The target is the heavy metal-responsive transcriptional regulator from Actinomycetota.

Target sequence: MTDMTVSELGRRTGTTADTIRYYQRIGLLPDVARSPAGYRLFTDSDVERLAFIKRAQRFGLQLDQISELLGVRDRGLCPCGHTRELLTGRLEELDEQLESLSRLRADIEHLLQGDSPSEADDAWPCGSGLIEIGARPKGGRK

Starting binder sequence: SEELERLFRRKFRENRSFFAQQFGFSEDEDDDDDDDKIAFALDFFMNDAPPDIRVKLLRVLLQ

Predicted starting complex, target first:
């Protein structure tokens, strides 16, 4: 059993000491033993638990959702079904954003093809009455 | 930076409902806990937020 300081735990998990303290205050991490000098002592079990929390957060799960998953794990059960539901919802949110980005990309690509004026509602960027100067690609301005 | 932290603190107070929904903060906590929540949310914004959520947070900071 290897004990470590909060600084070592943070280094191993990419988590600041302030965030670790906050997780303990709200009950996502349990209270831990202290050294005779008063430092909190963490174990490899705490590393695993914090890694679970950080991964869930990076997937975009909220603290109360993570608490529910940890509660099931703390009872010795796998929160597999509920995790699947939460991640499916995140996928649906991400799919909506990907579709929006794909539409924007397609709009730009269509504009750069530049050969279907009956499909365009305007003459952007030139507008009516303006003439393109030179032969440089439009993207070169940016 | 201290400027980013001040902005974040101000926007947190102006948009409590958004931050509560975004992070799943308990609605039963006193206003005294704002400092801990603000520090957590800022660290999340800087280090852990996935791109779509980081953009949502950025929009609140810039409004």
């Amino acid at each position: 059993m290897t004990d470590m300081t909060v600084s070592e735990l943070g280094r191993r998990t990419g988590t600041t000491a302030d965030t670790i303290r906050y997780y303990q205050r709200i009950g996502l991490l349990p209270d831990v033993a202290r050294s005779p000098a008063g430092y909190r002592l963490f174990t490899d079990s705490d590393v695993e638990r914090l890694a679970f929390i950080k991964r869930a957060q990076r997937f975009g799960l909220q603290l109360d959702q993570i608490s529910e998953l940890l509660g099931v794990r703390d009872r010795g059960l796998c929160p597999c079904g509920h995790t699947r539901e939460l991640l499916t919802g995140r996928l649906e949110e991400l799919d909506e954003q990907l579709e929006s980005l794909s539409r924007l990309r397609a709009d730009i690509e269509h504009l750069l093809q530049g050969d279907s004026p009956s499909e365009a509602d305007d003459a952007w960027p030139c507008g009516s009455g303006l003439i393109e100067i030179g032969a440089r690609p439009k993207g070169g301005r940016k | 930076s201290e400027e980013l932290e001040r902005l974040f603190r101000r926007k947190f107070r102006e948009n409590r409902s958004f931050f509560a929904q975004q992070f799943g903060f308990s609605e039963d906590e006193d206003d005294d806990d704002d400092d801990d929540k603000i520090a957590f949310a800022l660290d999340f914004f800087m280090n852990d937020a996935p791109p779509d959520i980081r953009v949502k947070l950025l929009r609140v900071l810039l409004q």

Both the structures and the effects on binding described here were computed, not measured, and no experiment has tested them.

The first variant carried a change of D to K at position 43, in the binder's third helix. It was compared with the starting design, which served as the reference, the name used here for the best design so far. The predicted annotation was affinity-reducing. In the reference, D43 hydrogen-bonded to the target's T19. With K43 the model settled on no reliable placement, so any new contacts are unknown. The likely problem is that an acid was exchanged for a base, reversing the charge at this spot. The starting design stayed the reference.

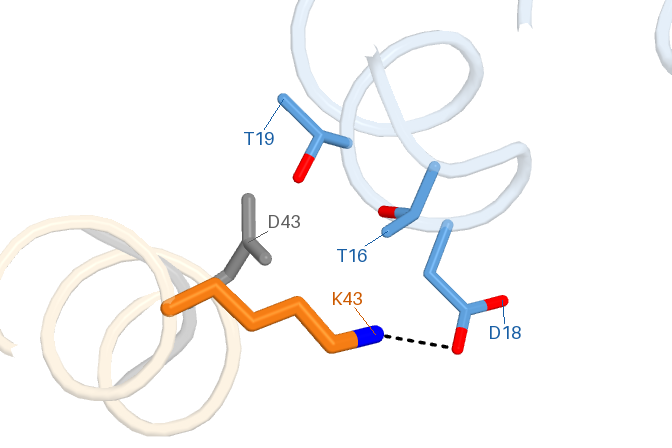
Close-up of D to K at position 43 in the binder, with the old side chain gray, the new one orange and the target's T16, D18 and T19 blue. Only one of the repeated predictions is pictured each time, with dashes for its possible hydrogen bonds; the text goes by what most predictions agree on, which may be fewer bonds.

The next variant made two changes at the start of the binder's fourth helix: D to M at position 52 and I to Q at position 53. It bound the target much worse, probably. D52 had formed a salt bridge with the target's R90 and packed against L94 and Q97, although it also sat near the like-charged E93. I53 had packed on G60. No trustworthy pose emerged for the pair. Losing the acid that faced R90 may have mattered, but the two changes came together and neither can be blamed alone. The reference was unchanged.

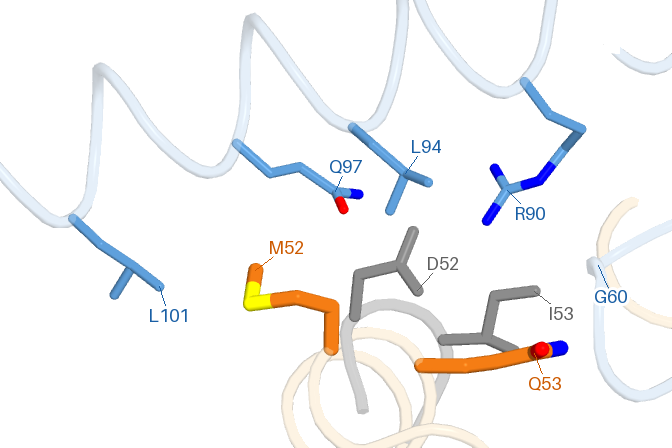
Close-up of D to M at position 52 and I to Q at position 53, with the target's G60, R90, L94, Q97 and L101.

Another variant changed F to Y at position 40, in the middle of the third helix. It was predicted to be a weaker binder than the reference. F40 had packed against five target residues: T19, Y22, Y23, Q57 and L63. The model could not place Y40 with confidence. Y is F with a hydroxyl added, so the extra size and polarity may have been unwelcome in this packed spot. F40 was kept.

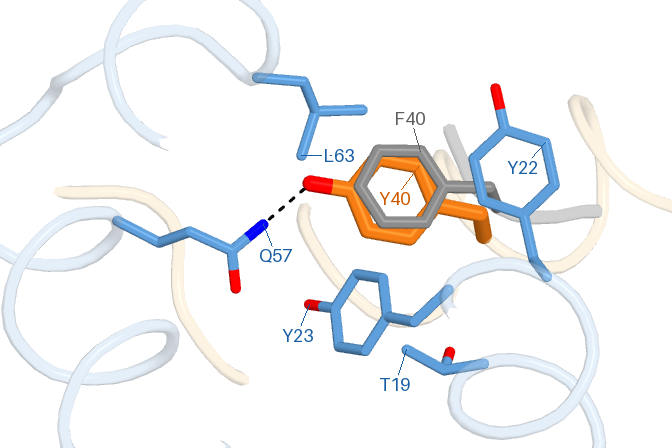
Close-up of F to Y at position 40, with the target's T19, Y22, Y23, Q57 and L63.

Position 48, near the end of the third helix, was then changed from D to R. After this change, the binder was expected to hold on to the target more loosely than the reference did. D48 had bridged two basic target residues, K54 and R58. The modeled position of R48 was too uncertain to read contacts from, but a positive side chain facing two others would probably repel them. D48 stayed in the reference.

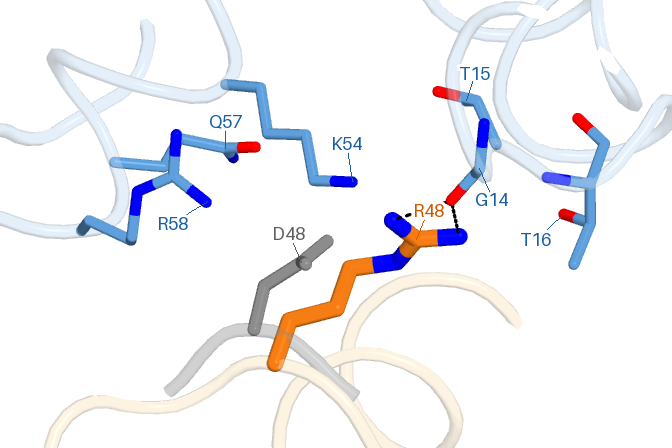
Close-up of D to R at position 48, with the target's G14, T15, T16, K54, Q57 and R58.

The same position was tried again in a double variant: E to H at position 29, in a loop, and D to L at position 48. Against the target, the pair was predicted to be strongly unfavorable. E29 had made no steady contact with the target, while D48 still held its salt bridges to K54 and R58. L carries no charge and could not keep those bridges, which is a plausible cause, though the pairing leaves the share of each change open. Neither was carried forward.

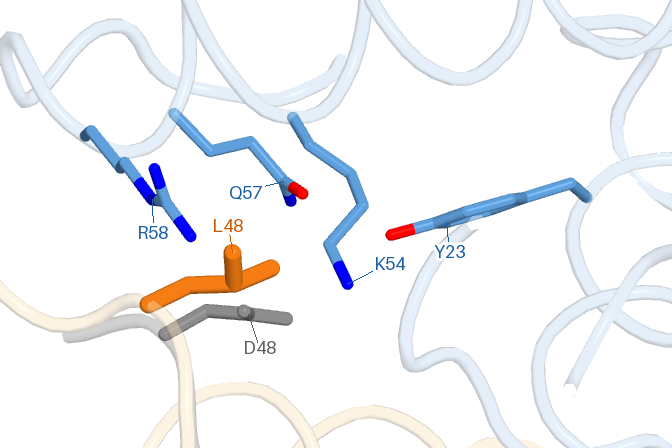
Close-up of D to L at position 48, with the target's Y23, K54, Q57 and R58.

Position 43 came up again, this time as D to N. On a quick computed pass, the change seemed to hurt binding. D43 had its hydrogen bond to the target's T19, and the contacts of N43 could not be read from an unsure model. N is close to D in size and can still hydrogen-bond, but it lacks the negative charge. Since K also did worse here, the charge itself may be what counts. The reference kept D43.

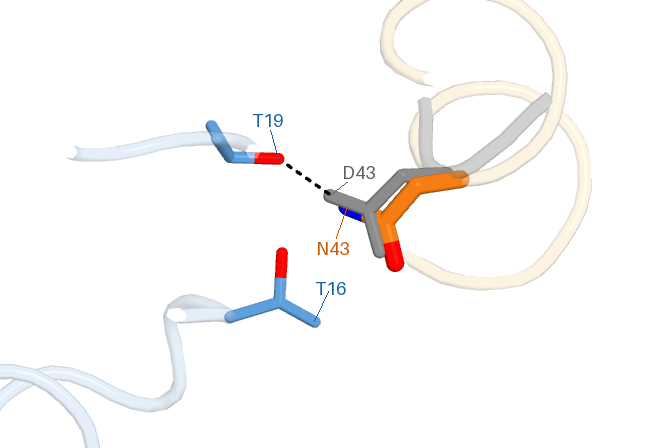
Close-up of D to N at position 43, with the target's T16 and T19.

Next, F was changed to A at position 40. The predicted annotation was affinity-enhancing. A40 touched only T19 and Y22 on the target, having given up Y23, Q57 and L63. Nearby, the binder's F23 now packed on Y22 and L63, and the backbone of G24 hydrogen-bonded to the backbone of D64. In exchange, the Q22 backbone hydrogen bond to Q62 and the packing of F25 were lost. A smaller side chain may have let the neighboring segment settle differently. This variant became the new reference.

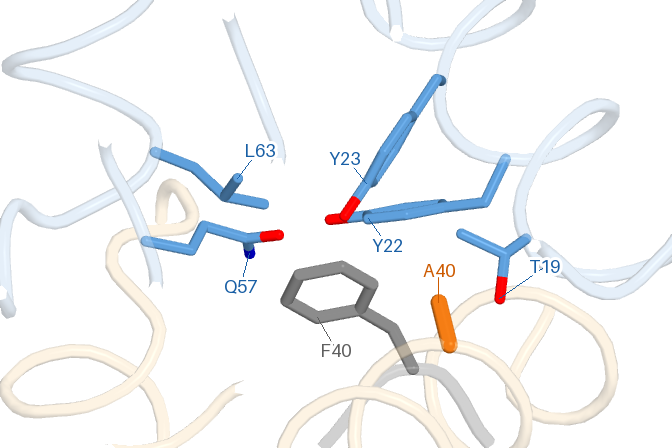
Close-up of F to A at position 40, with the target's T19, Y22, Y23, Q57 and L63.

On that new reference, position 52 was changed from D to Y. The variant bound the target much worse, probably. D52 had its salt bridge with the target's R90 and packed on Q97, with E93 close by. Y52 had no dependable pose. Being neutral, Y cannot replace the salt bridge, and that loss may explain the drop. This change was made alone, so here the effect does belong to position 52. D52 remained.

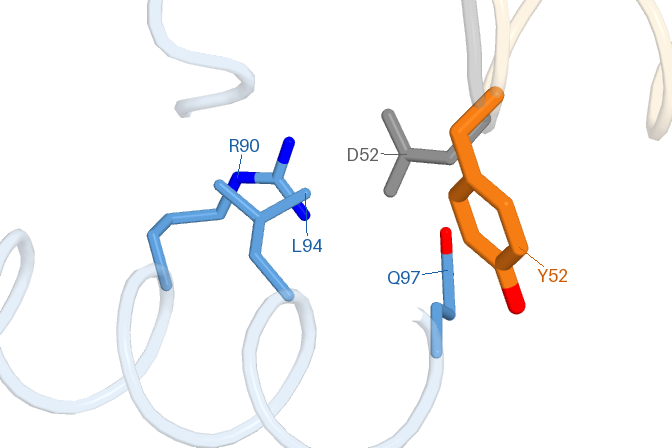
Close-up of D to Y at position 52, laid onto the earlier design's pose, with the target's R90, L94 and Q97.

A double variant followed: A to S at position 39, in the third helix, and D to Q at position 52. It was predicted to be a far weaker binder than the reference. A39 had packed on the target's D18, and D52 had its salt bridge with R90. The model gave no firm position for either new side chain. Q is polar but uncharged, so the lost salt bridge is again a reasonable suspect, while the part played by S39 cannot be separated. Both changes were dropped.

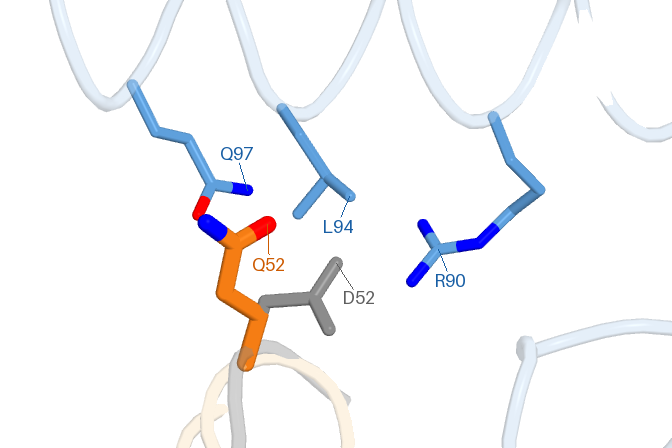
Close-up of D to Q at position 52, laid onto the earlier design's pose, with the target's R90, L94 and Q97.

Another pair joined D to E at position 33, in a loop, with D to Y at position 36, at the start of the third helix. After these changes, the binder was expected to hold on more loosely than the reference did. E33 gained a salt bridge with the target's R25, replacing the one D36 had made, and Y36 packed on R21, Y22 and R25. F25 also regained Y22, but F23 lost it, and the G24 backbone hydrogen bond to D64 disappeared. The contacts moved both ways and do not clearly explain the result. The reference stood.

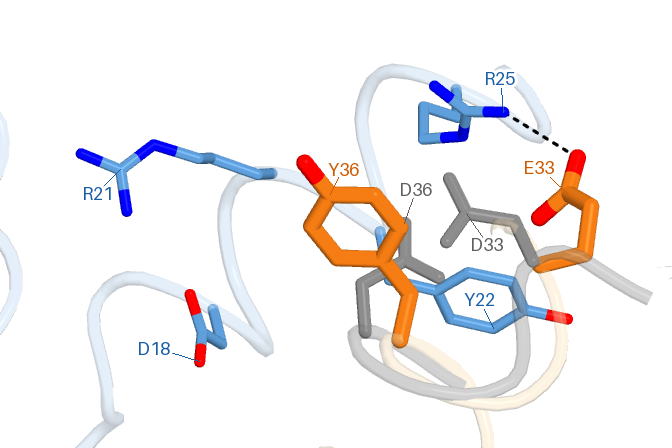
Close-up of D to Y at position 36 and D to E at position 33, with the target's D18, R21, Y22 and R25.

In the loop between the third and fourth helices, P was changed to Q at position 50. Against the target, the forecast was strongly unfavorable. P50 had packed on the target's G60, and Q50 could not be placed reliably. Swapping a rigid, nonpolar residue for a flexible, polar one may have cost this contact. P50 was retained.

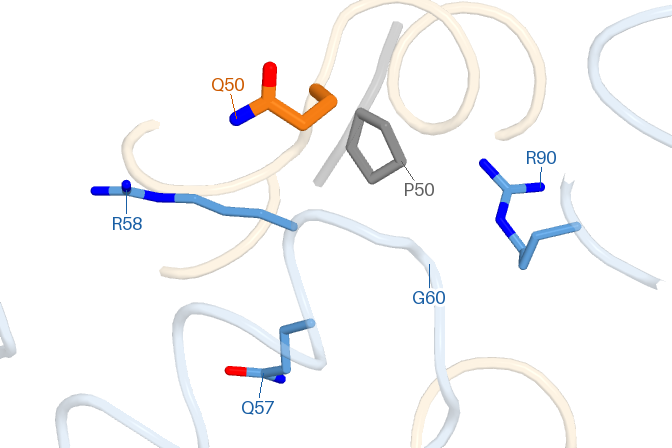
Close-up of P to Q at position 50, with the target's Q57, R58, G60 and R90.

Position 36 was then changed on its own, from D to L. In the computed comparison, the change seemed to help binding. D36 had packed on the target's Y22 and formed a salt bridge with R25. L36 gave up that bridge and packed on D18, R21 and Y22 instead. A nonpolar side chain probably suits the surface beside Y22. L36 was carried forward into the new reference.

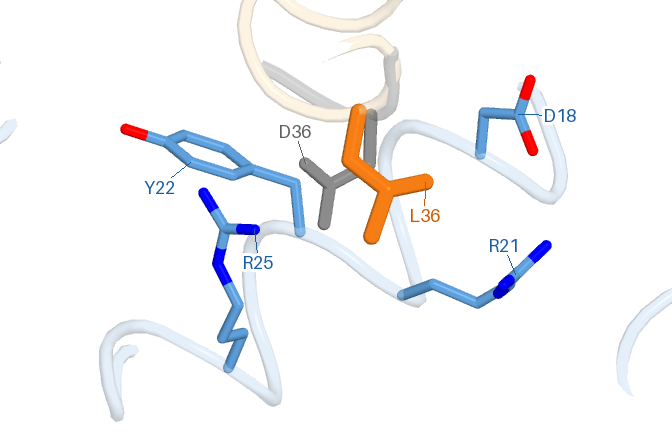
Close-up of D to L at position 36, with the target's D18, R21, Y22 and R25.

M was changed to E at position 46, also in the third helix. The predicted annotation was affinity-neutral. Neither M46 nor E46 made a steady contact with the target, so there was little for the new charge to disturb or improve. The reference kept M46.

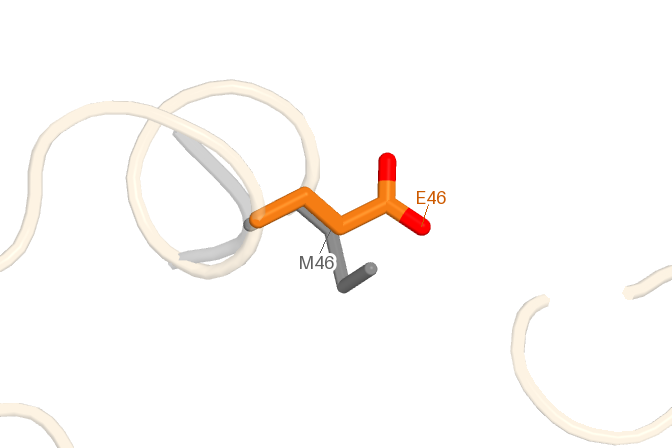
Close-up of M to E at position 46, where no target residue is close enough to be drawn.

Two changes then came together: F to W at position 23, in the second helix, and S to P at position 26, in the loop after it. The variant bound the target better, probably. W23 kept all the contacts of F23: packing on the target's Y22 and L63, and a backbone-to-backbone hydrogen bond with L63. P26 only grazed Y22, which S26 had not steadily touched. The larger aromatic surface of W may have helped, but the gain cannot be divided between the two. Both entered the new reference.

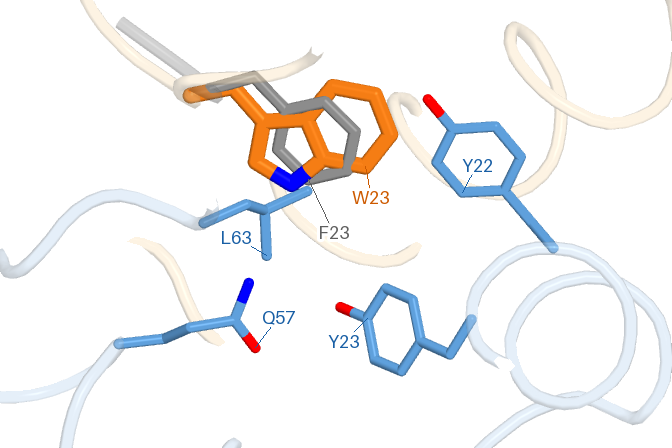
Close-up of F to W at position 23, with the target's Y22, Y23, Q57 and L63.

Position 36 was revisited with L to F. This variant was predicted to be a weaker binder than the reference. F36 still packed on the target's D18 and R21 but lost Y22. The bulkier, flat ring may fit this spot less well than L. The reference kept L36.

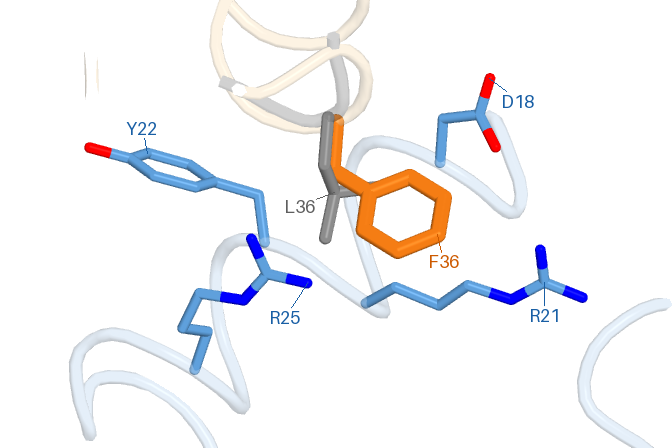
Close-up of L to F at position 36, with the target's D18, R21, Y22 and R25.

At position 40, A was changed to K. After this change, the binder was expected to hold on to the target far more loosely than the reference did. A40 had packed closely on T19 and Y22, and no credible pose was found for K40. A long, charged side chain probably has no comfortable place where a small, nonpolar one had fitted. A40 stayed.

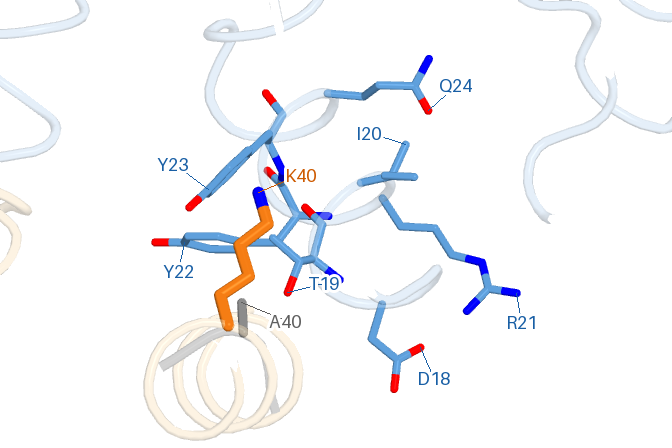
Close-up of A to K at position 40, laid onto the earlier design's pose, with the target's D18, T19, I20, R21, Y22, Y23 and Q24.

The same position was also changed from A to R. Against the target, this was predicted to be strongly unfavorable. The contacts at stake were again those of A40 with T19 and Y22, and the model was again unsure where the new side chain went. R shares K's length and positive charge, so the same explanation may apply. The reference was unchanged.

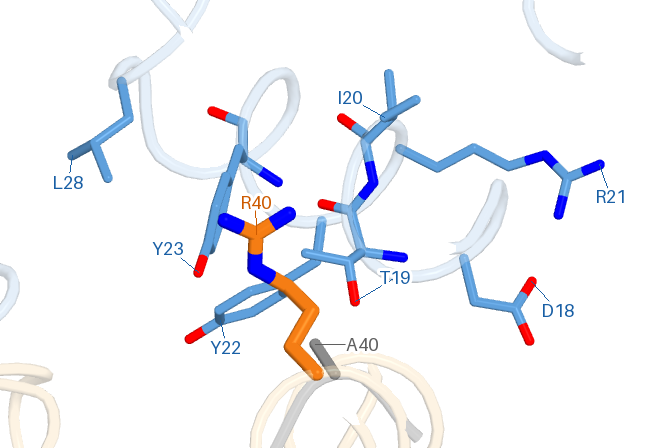
Close-up of A to R at position 40, laid onto the earlier design's pose, with the target's D18, T19, I20, R21, Y22, Y23 and L28.

The best design overall was therefore the variant with W23, P26, L36 and A40, predicted to bind far better than the starting design.

Final binder sequence: SEELERLFRRKFRENRSFFAQQWGFPEDEDDDDDDLKIAAALDFFMNDAPPDIRVKLLRVLLQ

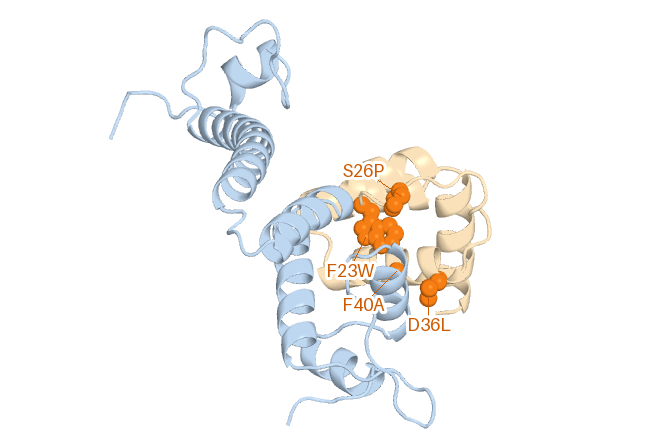
The whole final complex, with the target pale blue, the binder pale orange and the side chains that differ from the start shown as orange spheres.

What do the predictions favor against this target? First, acids on the binder where the target is basic. D48 faces K54 and R58, and D52 faces R90; every replacement tried at either position was predicted to be worse, although only R48 and Y52 were tested alone. D43, which in the final model hydrogen-bonds to T16 and T19, also did better than K or N, so a negative charge seems to suit that position too.

Second, nonpolar side chains of the right size around the target's Y22. Position 40 favors a small A: F was weaker, Y weaker still, and K and R were strongly disfavored. Position 36 favors L over both D and F; Y also fell short there, but only alongside a change at position 33. At position 23, a large aromatic that packs on Y22 and L63 looks suitable, and W may improve on F, though it was tested only together with P26.

Third, P50 is best left in place beside G60, since Q was predicted to cost a great deal. Position 46, which lies away from the target, appears tolerant and offers little to gain.

The main things to avoid are removing or reversing the acids that face K54, R58 and R90, and putting long, charged side chains at position 40. More contact is not always better, either: A40 touched fewer target residues than F40, yet was predicted to bind more tightly.